Interviewer: What surface of the target does the binder cover?

Designer: The target is the flagella synthesis protein FlgN from Lactobacillaceae. The binder, an antibody Fv, lies mainly along a helical stretch that runs from charged and polar side chains into a group of leucines. Every structure and outcome here is predicted, and none is measured.

Interviewer: The target sequence is: MNEKTFQVKLRQFIRLLKQEQKFLIADDGAALTELVPKKADFVPLFDQYAGDIGQTTRELIQEIQELQETNLLLTQQALAYQQKIMETIQKSLAKQEVPYGKAAKQVQSAEHAEIPAAIVDQSF

The starting binder, numbered sequentially along each chain, is: VH: QVQLQQSGAELVRAGSSVKMSCKASGYDITDSVMNWVKQRPGQGLEWIGYIRALYGLTSYNEKFKGKTTLTVDRSSSTAYMQLRSLTSEDAAVYFCARRDGSDPYNPRRDLDSWGQGTTLTVSS VL: DIQMTQTTSSLSASLGDRVTISCRASQDIYKALNWYQQKPDGTVKLLIYYTSKLQSGVPSRFSGSGSGTDYSLTISNLEHEDIATYFCQQVLNASFTFGGGTKLEIK

Co-folded model of the target and the binder:
Amino acid sequence: MNEKTFQVKLRQFIRLLKQEQKFLIADDGAALTELVPKKADFVPLFDQYAGDIGQTTRELIQEIQELQETNLLLTQQALAYQQKIMETIQKSLAKQEVPYGKAAKQVQSAEHAEIPAAIVDQSF
Amino acid sequence: QVQLQQSGAELVRAGSSVKMSCKASGYDITDSVMNWVKQRPGQGLEWIGYIRALYGLTSYNEKFKGKTTLTVDRSSSTAYMQLRSLTSEDAAVYFCARRDGSDPYNPRRDLDSWGQGTTLTVSS
Amino acid sequence: DIQMTQTTSSLSASLGDRVTISCRASQDIYKALNWYQQKPDGTVKLLIYYTSKLQSGVPSRFSGSGSGTDYSLTISNLEHEDIATYFCQQVLNASFTFGGGTKLEIK
């Protein structure tokens, strides 16, 4: 997929995260549950992207990170799909050298993010 | 011991640009997010934006988008803020302030370490 | 943008007093609120994050509370070192707005 198509997918994911925020604010657990498979459908698409990361794409990724932090702040539910998507995006950024230089530590940080044990216990 | 050392006071002519620095020590700058805050004399605090040092991803307060450019040099552990097209409204003290980014499972949005501030004076 | 209001701009109290500083948001911020102290020399430090969590190294005479739109910082047993201006900040979403500040003086 090219960068323009990737940007369309990123914008679609931003709309899902905004919808999730609305449901978190409304305390609508049923609507939140329905979002889980829709968000999961994006993981393979983000995982497959290996193209360029231009300025517009960087801005969309930053908006996604900010929205995910806000939504996590509103709730502490299991975030396995959000964590997987963020790990995939961070790997794509690590493949492309940024203008600020690089260090071995940045690769380690992206590669060693792990899903917490609390995600496995989704029953509460 | 986290320390943020900011560059010295600036006297700059209206219409020109200024670039100020914030040197981080006592932690890995790539484990955090550097924020910038404006304080006009006798007034409160205003959030300008932040930069995630790992890949240089930025977020700006809309009021400062176009006025401000945030950058980071990871090799020197130094964040920079450039202000352009200076007016008397830009005369203020500018702080850098760190947000911890080391725990993706418990995100924080508090500014837990502050630089000493850089005073900007704008001459006509 | 979420507006943050500290209606008391200046407050005078005696050593040993208990003081409460108020902060109001223009909408629900779901406890996404921090408190900062700015000393007279201009230095700023974090006191409280997420409404009520005390930052490491901050004396336990500082406490925070609130929910919805209404939040407060309480300082018990005032000391000379508490002479400062106190700011709240919402951190729910960007603009990450600060309150106007409350200057505390000791008589």

Which direction is binding predicted to move with VH R109Y?

Designer: Sharply downward. R109, in CDR-H3, forms a salt bridge with the target's E69, hydrogen-bonds to T70 and the E66 backbone, and rests against L73. With tyrosine, no reliable complex emerges. A neutral ring probably cannot replace a flexible, positive side chain beside those glutamates.

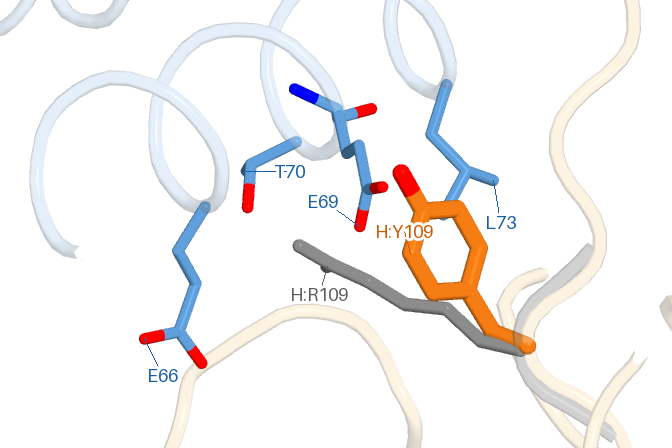
VH R109Y is overlaid on the earlier pose near target E66, E69, T70 and L73, with the old side chain gray, the new one orange and target residues blue. Dashes in these pictures mark polar contacts in a single prediction; the discussion ignores those that don't recur across predictions.

Interviewer: Does VH R52N+S59R with VL Y30W+L92S bring stronger predicted binding?

Designer: No, it weakens greatly, and the binder's placement becomes uncertain. In CDR-H2, R52 pairs with the target's E69 and hydrogen-bonds to Q62 and Q65, while S59 bonds to E66. VL Y30 and L92 cover the target's L74. Asparagine gives up charge and reach, and serine gives up hydrophobic surface, but with four mutations I cannot single one out.

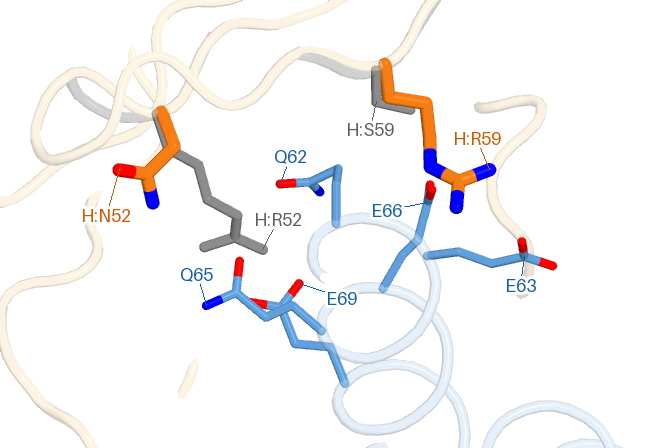
VH R52N+S59R is overlaid on the earlier pose near target Q62, Q65, E66 and E69.

Interviewer: Would VH L54R+Y105G+P107V with VL K31G outcompete the starting design?

Designer: Yes, the prediction is that it would, so this becomes the best design so far. The pose shifts. In CDR-H3, Y105 lies against the target's Q83 and P116, whereas glycine only grazes L72 and Q76. Valine keeps the proline's contacts with target E69 and L72. VH R54 makes no lasting contact, and VL G31 just brushes the target's Q77. Less bulk and a freer loop may let the binder settle differently, though the credit belongs to the set.

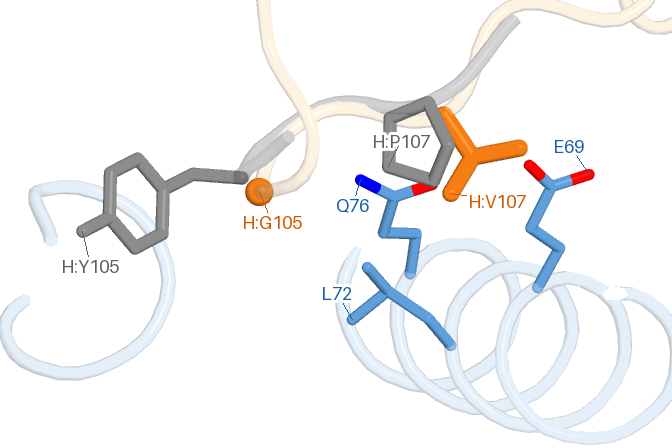
VH Y105G+P107V is shown near target E69, L72 and Q76, with the old binder overlaid on the new pose.

Interviewer: Would that design bind better or worse after VL L92H?

Designer: Much worse, by the prediction. L92, in CDR-L3, sits against the target's L74, and its backbone hydrogen-bonds to T70. Histidine leaves no convincing pose. It has the same backbone groups, so I suspect its polar, rigid ring fits poorly against the target's leucine.

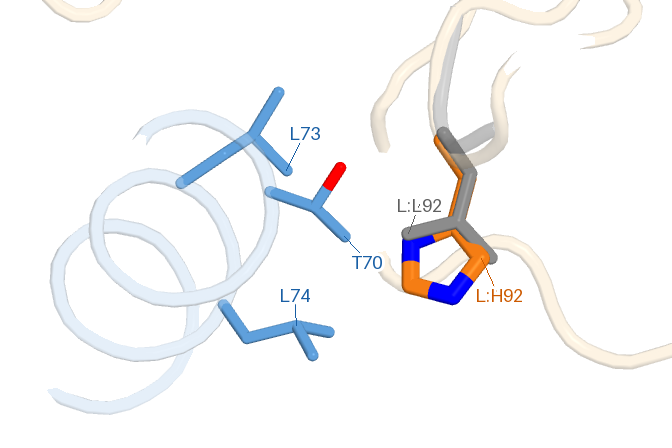
VL L92H is overlaid on the earlier pose near target T70, L73 and L74.

Interviewer: Is it true that VL S95P would leave binding unaffected?

Designer: Yes, predicted binding is essentially unchanged, and the mutation is not kept. Neither serine nor proline holds a contact from this CDR-L3 position. VL Y50 picks up a contact with the target's Q77, without evident benefit.

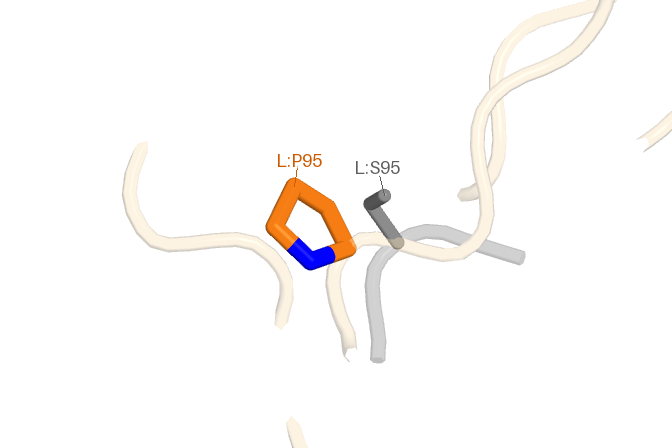
VL S95P is shown with no target residue close enough to draw.

Interviewer: Which way does predicted binding go with VH P104G plus VL F96Q?

Designer: Downward. P104, in CDR-H3, skims the target's L72, and F96, in CDR-L3, leans on E66. Both replacements lose touch, and new contacts from VL L92 to target T70 and VL A94 to E66 do not compensate. Glycine beside VH G105 might leave the loop too loose, but the two mutations are not separated.

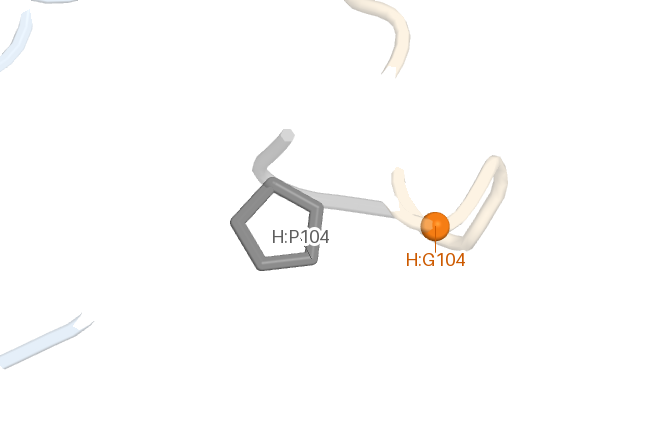
VH P104G is shown with the old binder overlaid on the new pose and no target residue close enough to draw.

Interviewer: Is VH R52K+L57Q expected to bind more strongly than the best design so far?

Designer: No, binding is expected to weaken. Lysine keeps the salt bridge to the target's E69 but loses arginine's hydrogen bonds to Q62 and Q65. Glutamine gives up leucine's packing on target R58, and the backbones of VH Y55 and G56 let go of R58 too. VH V107 gains a backbone bond to the target's Q76, yet CDR-H2 seems to need more than charge alone.

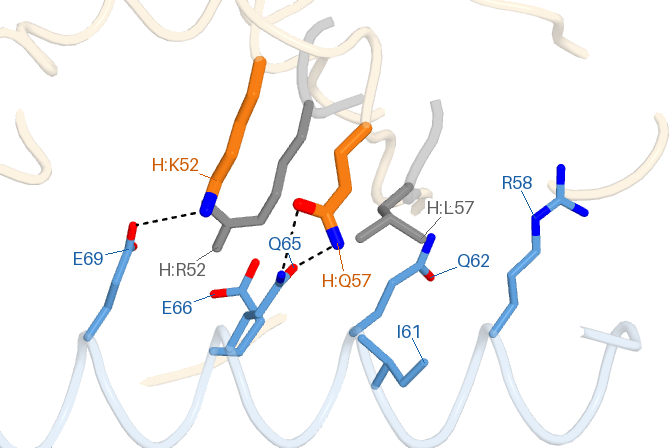
VH R52K+L57Q is shown near target R58, Q62, Q65, E66 and E69.

Interviewer: Would the VL A32L mutant outcompete the best design so far?

Designer: Yes, plausibly it would, according to the prediction, and it is carried forward. Alanine at this CDR-L1 position touches the target's L73, while leucine reaches both L73 and Q77. VH V107 now meets L73 as well, and the VL Y30 backbone hydrogen-bonds to Q77. The larger hydrophobic side chain probably fills spare room around that target leucine.

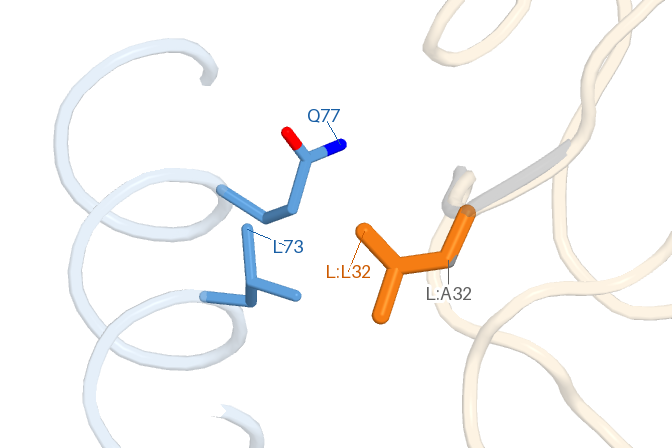
VL A32L is shown near target L73 and Q77.

Interviewer: Would binding be better or worse after VH R52G+R99D+N106D with VL Y30K?

Designer: Far worse in the prediction, with no dependable pose. R52 and R99 both form salt bridges to the target's E69. This mutant removes both and adds two acids to CDR-H3, one at N106, which lightly touches target Q76. Lysine also replaces the ring covering the target's I25 and L74. Charge repulsion and lost packing are both plausible causes.

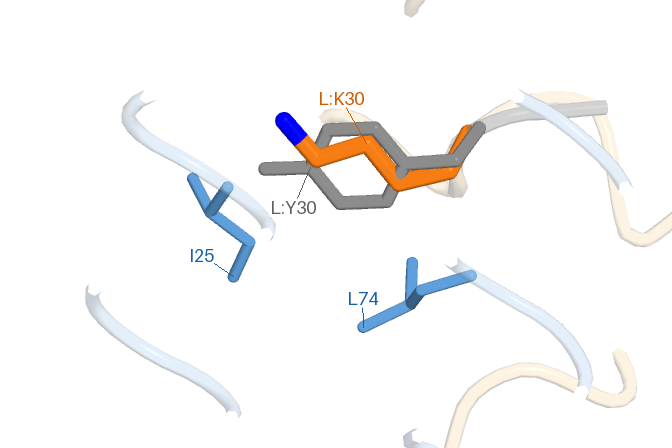
VL Y30K is overlaid on the earlier pose near target I25 and L74.

Interviewer: Would VL A94T+F96Y leave binding unaffected?

Designer: Yes, it is predicted to stay about the same, so neither is kept. Both CDR-L3 residues only graze the target's E66 beforehand. Threonine now rests against it and tyrosine hydrogen-bonds to it. Such a bond may merely replace one with water.

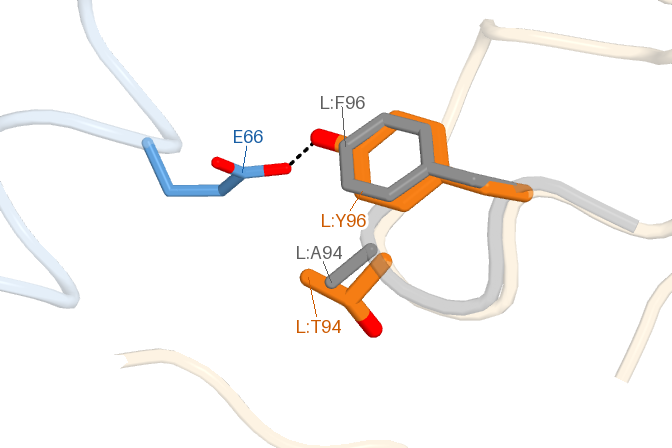
VL A94T+F96Y is shown near target E66.

Interviewer: Where does binding move with VH T58I plus VL F96D?

Designer: Nowhere; the prediction stays flat. Threonine and isoleucine alike just brush the target's Q62 from CDR-H2. Aspartate loses phenylalanine's faint contact with target E66. Both positions look peripheral in this design.

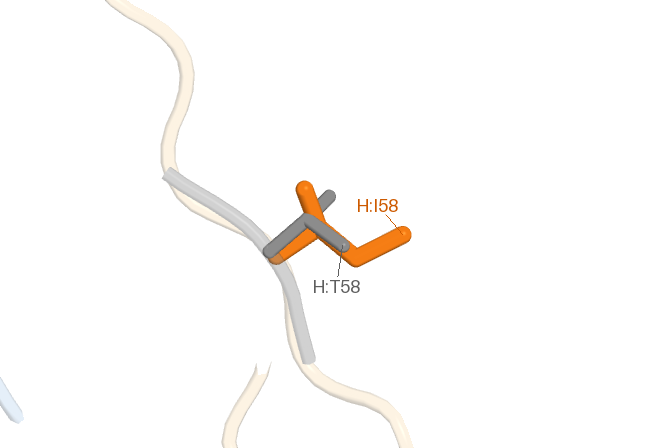
VH T58I is shown with no target residue close enough to draw.

Interviewer: Does VH R99G with VL Y50P strengthen predicted binding?

Designer: No, it weakens. Glycine removes a CDR-H3 salt bridge to the target's E69. In CDR-L2, proline abandons tyrosine's contact with target L73 and only skims Q77. Either loss could account for the decline.

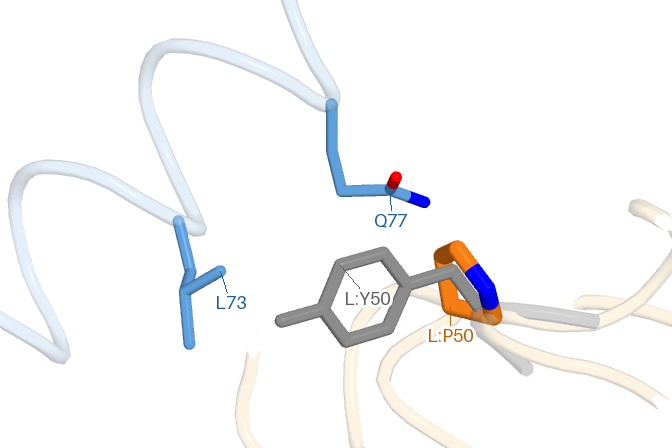
VL Y50P is shown near target L73 and Q77.

Interviewer: Would VL A94T+S95P outcompete the best design so far?

Designer: Yes, it is predicted to, and both mutations stay. The contacts do not explain why: threonine grazes the target's E66 much as alanine does, and position 95 still holds no contact. Each appears earlier in a mutant with unchanged predicted binding, so the context may matter, perhaps through the shape of CDR-L3.

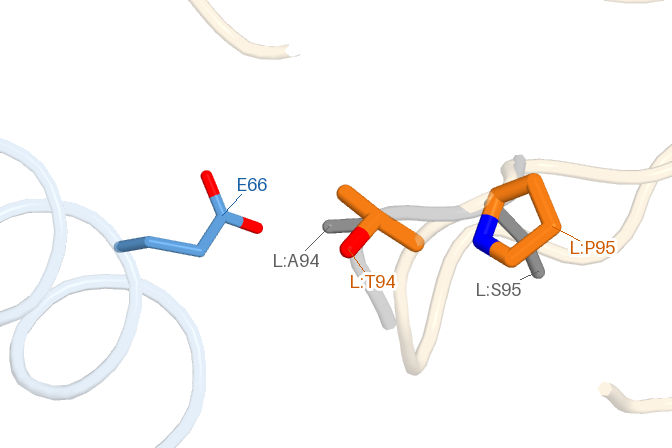
VL A94T+S95P is shown near target E66.

Interviewer: Would the binder do better or worse after VH S59P?

Designer: Worse, the prediction suggests. Serine only brushes the target's Q62 by now, and proline brushes Q62 and E66. The losses are next door: VH Y50 and R52 lose their hydrogen bonds to Q62, and the VH Y55 backbone loses its bond to target R58. Proline probably distorts CDR-H2, and Y50's new packing on E66 does not make up for it.

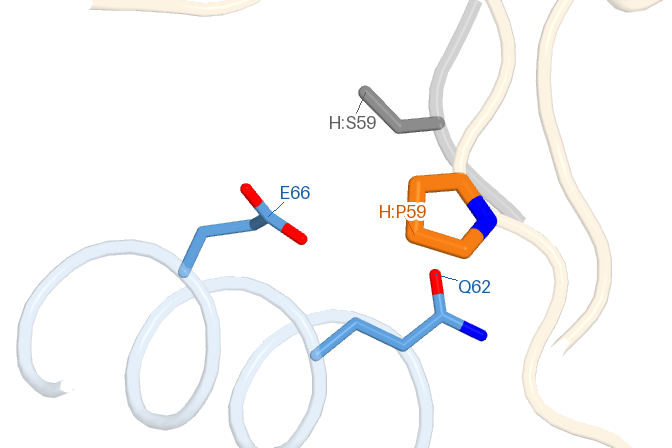
VH S59P is shown near target Q62 and E66.

Interviewer: Which design comes out best overall?

Designer: The one carrying VH L54R+Y105G+P107V and VL K31G+A32L+A94T+S95P. It is predicted to bind far better than the start, with moderate confidence in the interface.

Its sequence is: VH: QVQLQQSGAELVRAGSSVKMSCKASGYDITDSVMNWVKQRPGQGLEWIGYIRARYGLTSYNEKFKGKTTLTVDRSSSTAYMQLRSLTSEDAAVYFCARRDGSDPGNVRRDLDSWGQGTTLTVSS VL: DIQMTQTTSSLSASLGDRVTISCRASQDIYGLLNWYQQKPDGTVKLLIYYTSKLQSGVPSRFSGSGSGTDYSLTISNLEHEDIATYFCQQVLNTPFTFGGGTKLEIK

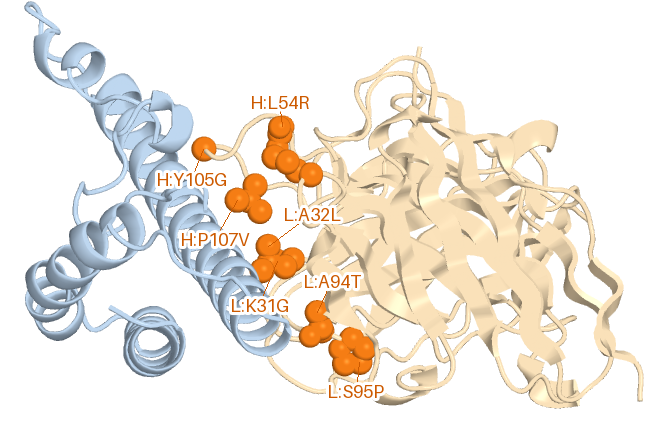
The whole final complex is shown with the target pale blue, the binder pale orange and side chains that differ from the start as orange spheres.

Interviewer: What does this target want from a binder?

Designer: The predictions favor positive charge facing its E66 and E69. Arginines at VH 52, 99 and 109 converge on E69, and R52 and R109 also pair with E66. They favor an undisturbed CDR-H2, with VH Y50 and R52 hydrogen-bonding to the target's Q62, and VH L57 and the Y55 and G56 backbones holding R58.

Further along, they favor hydrophobic cover: VH V107 over target L72 and L73, VL L32 and Y50 against L73, and VL Y30 and L92 against L74.

They disfavor tyrosine at VH 109, histidine at VL 92 and proline at VH 59. Every mutant that replaces one of those three arginines fares worse, though most carry other mutations too. Extra contacts to E66 from VL 94 and 96 bring no predicted gain.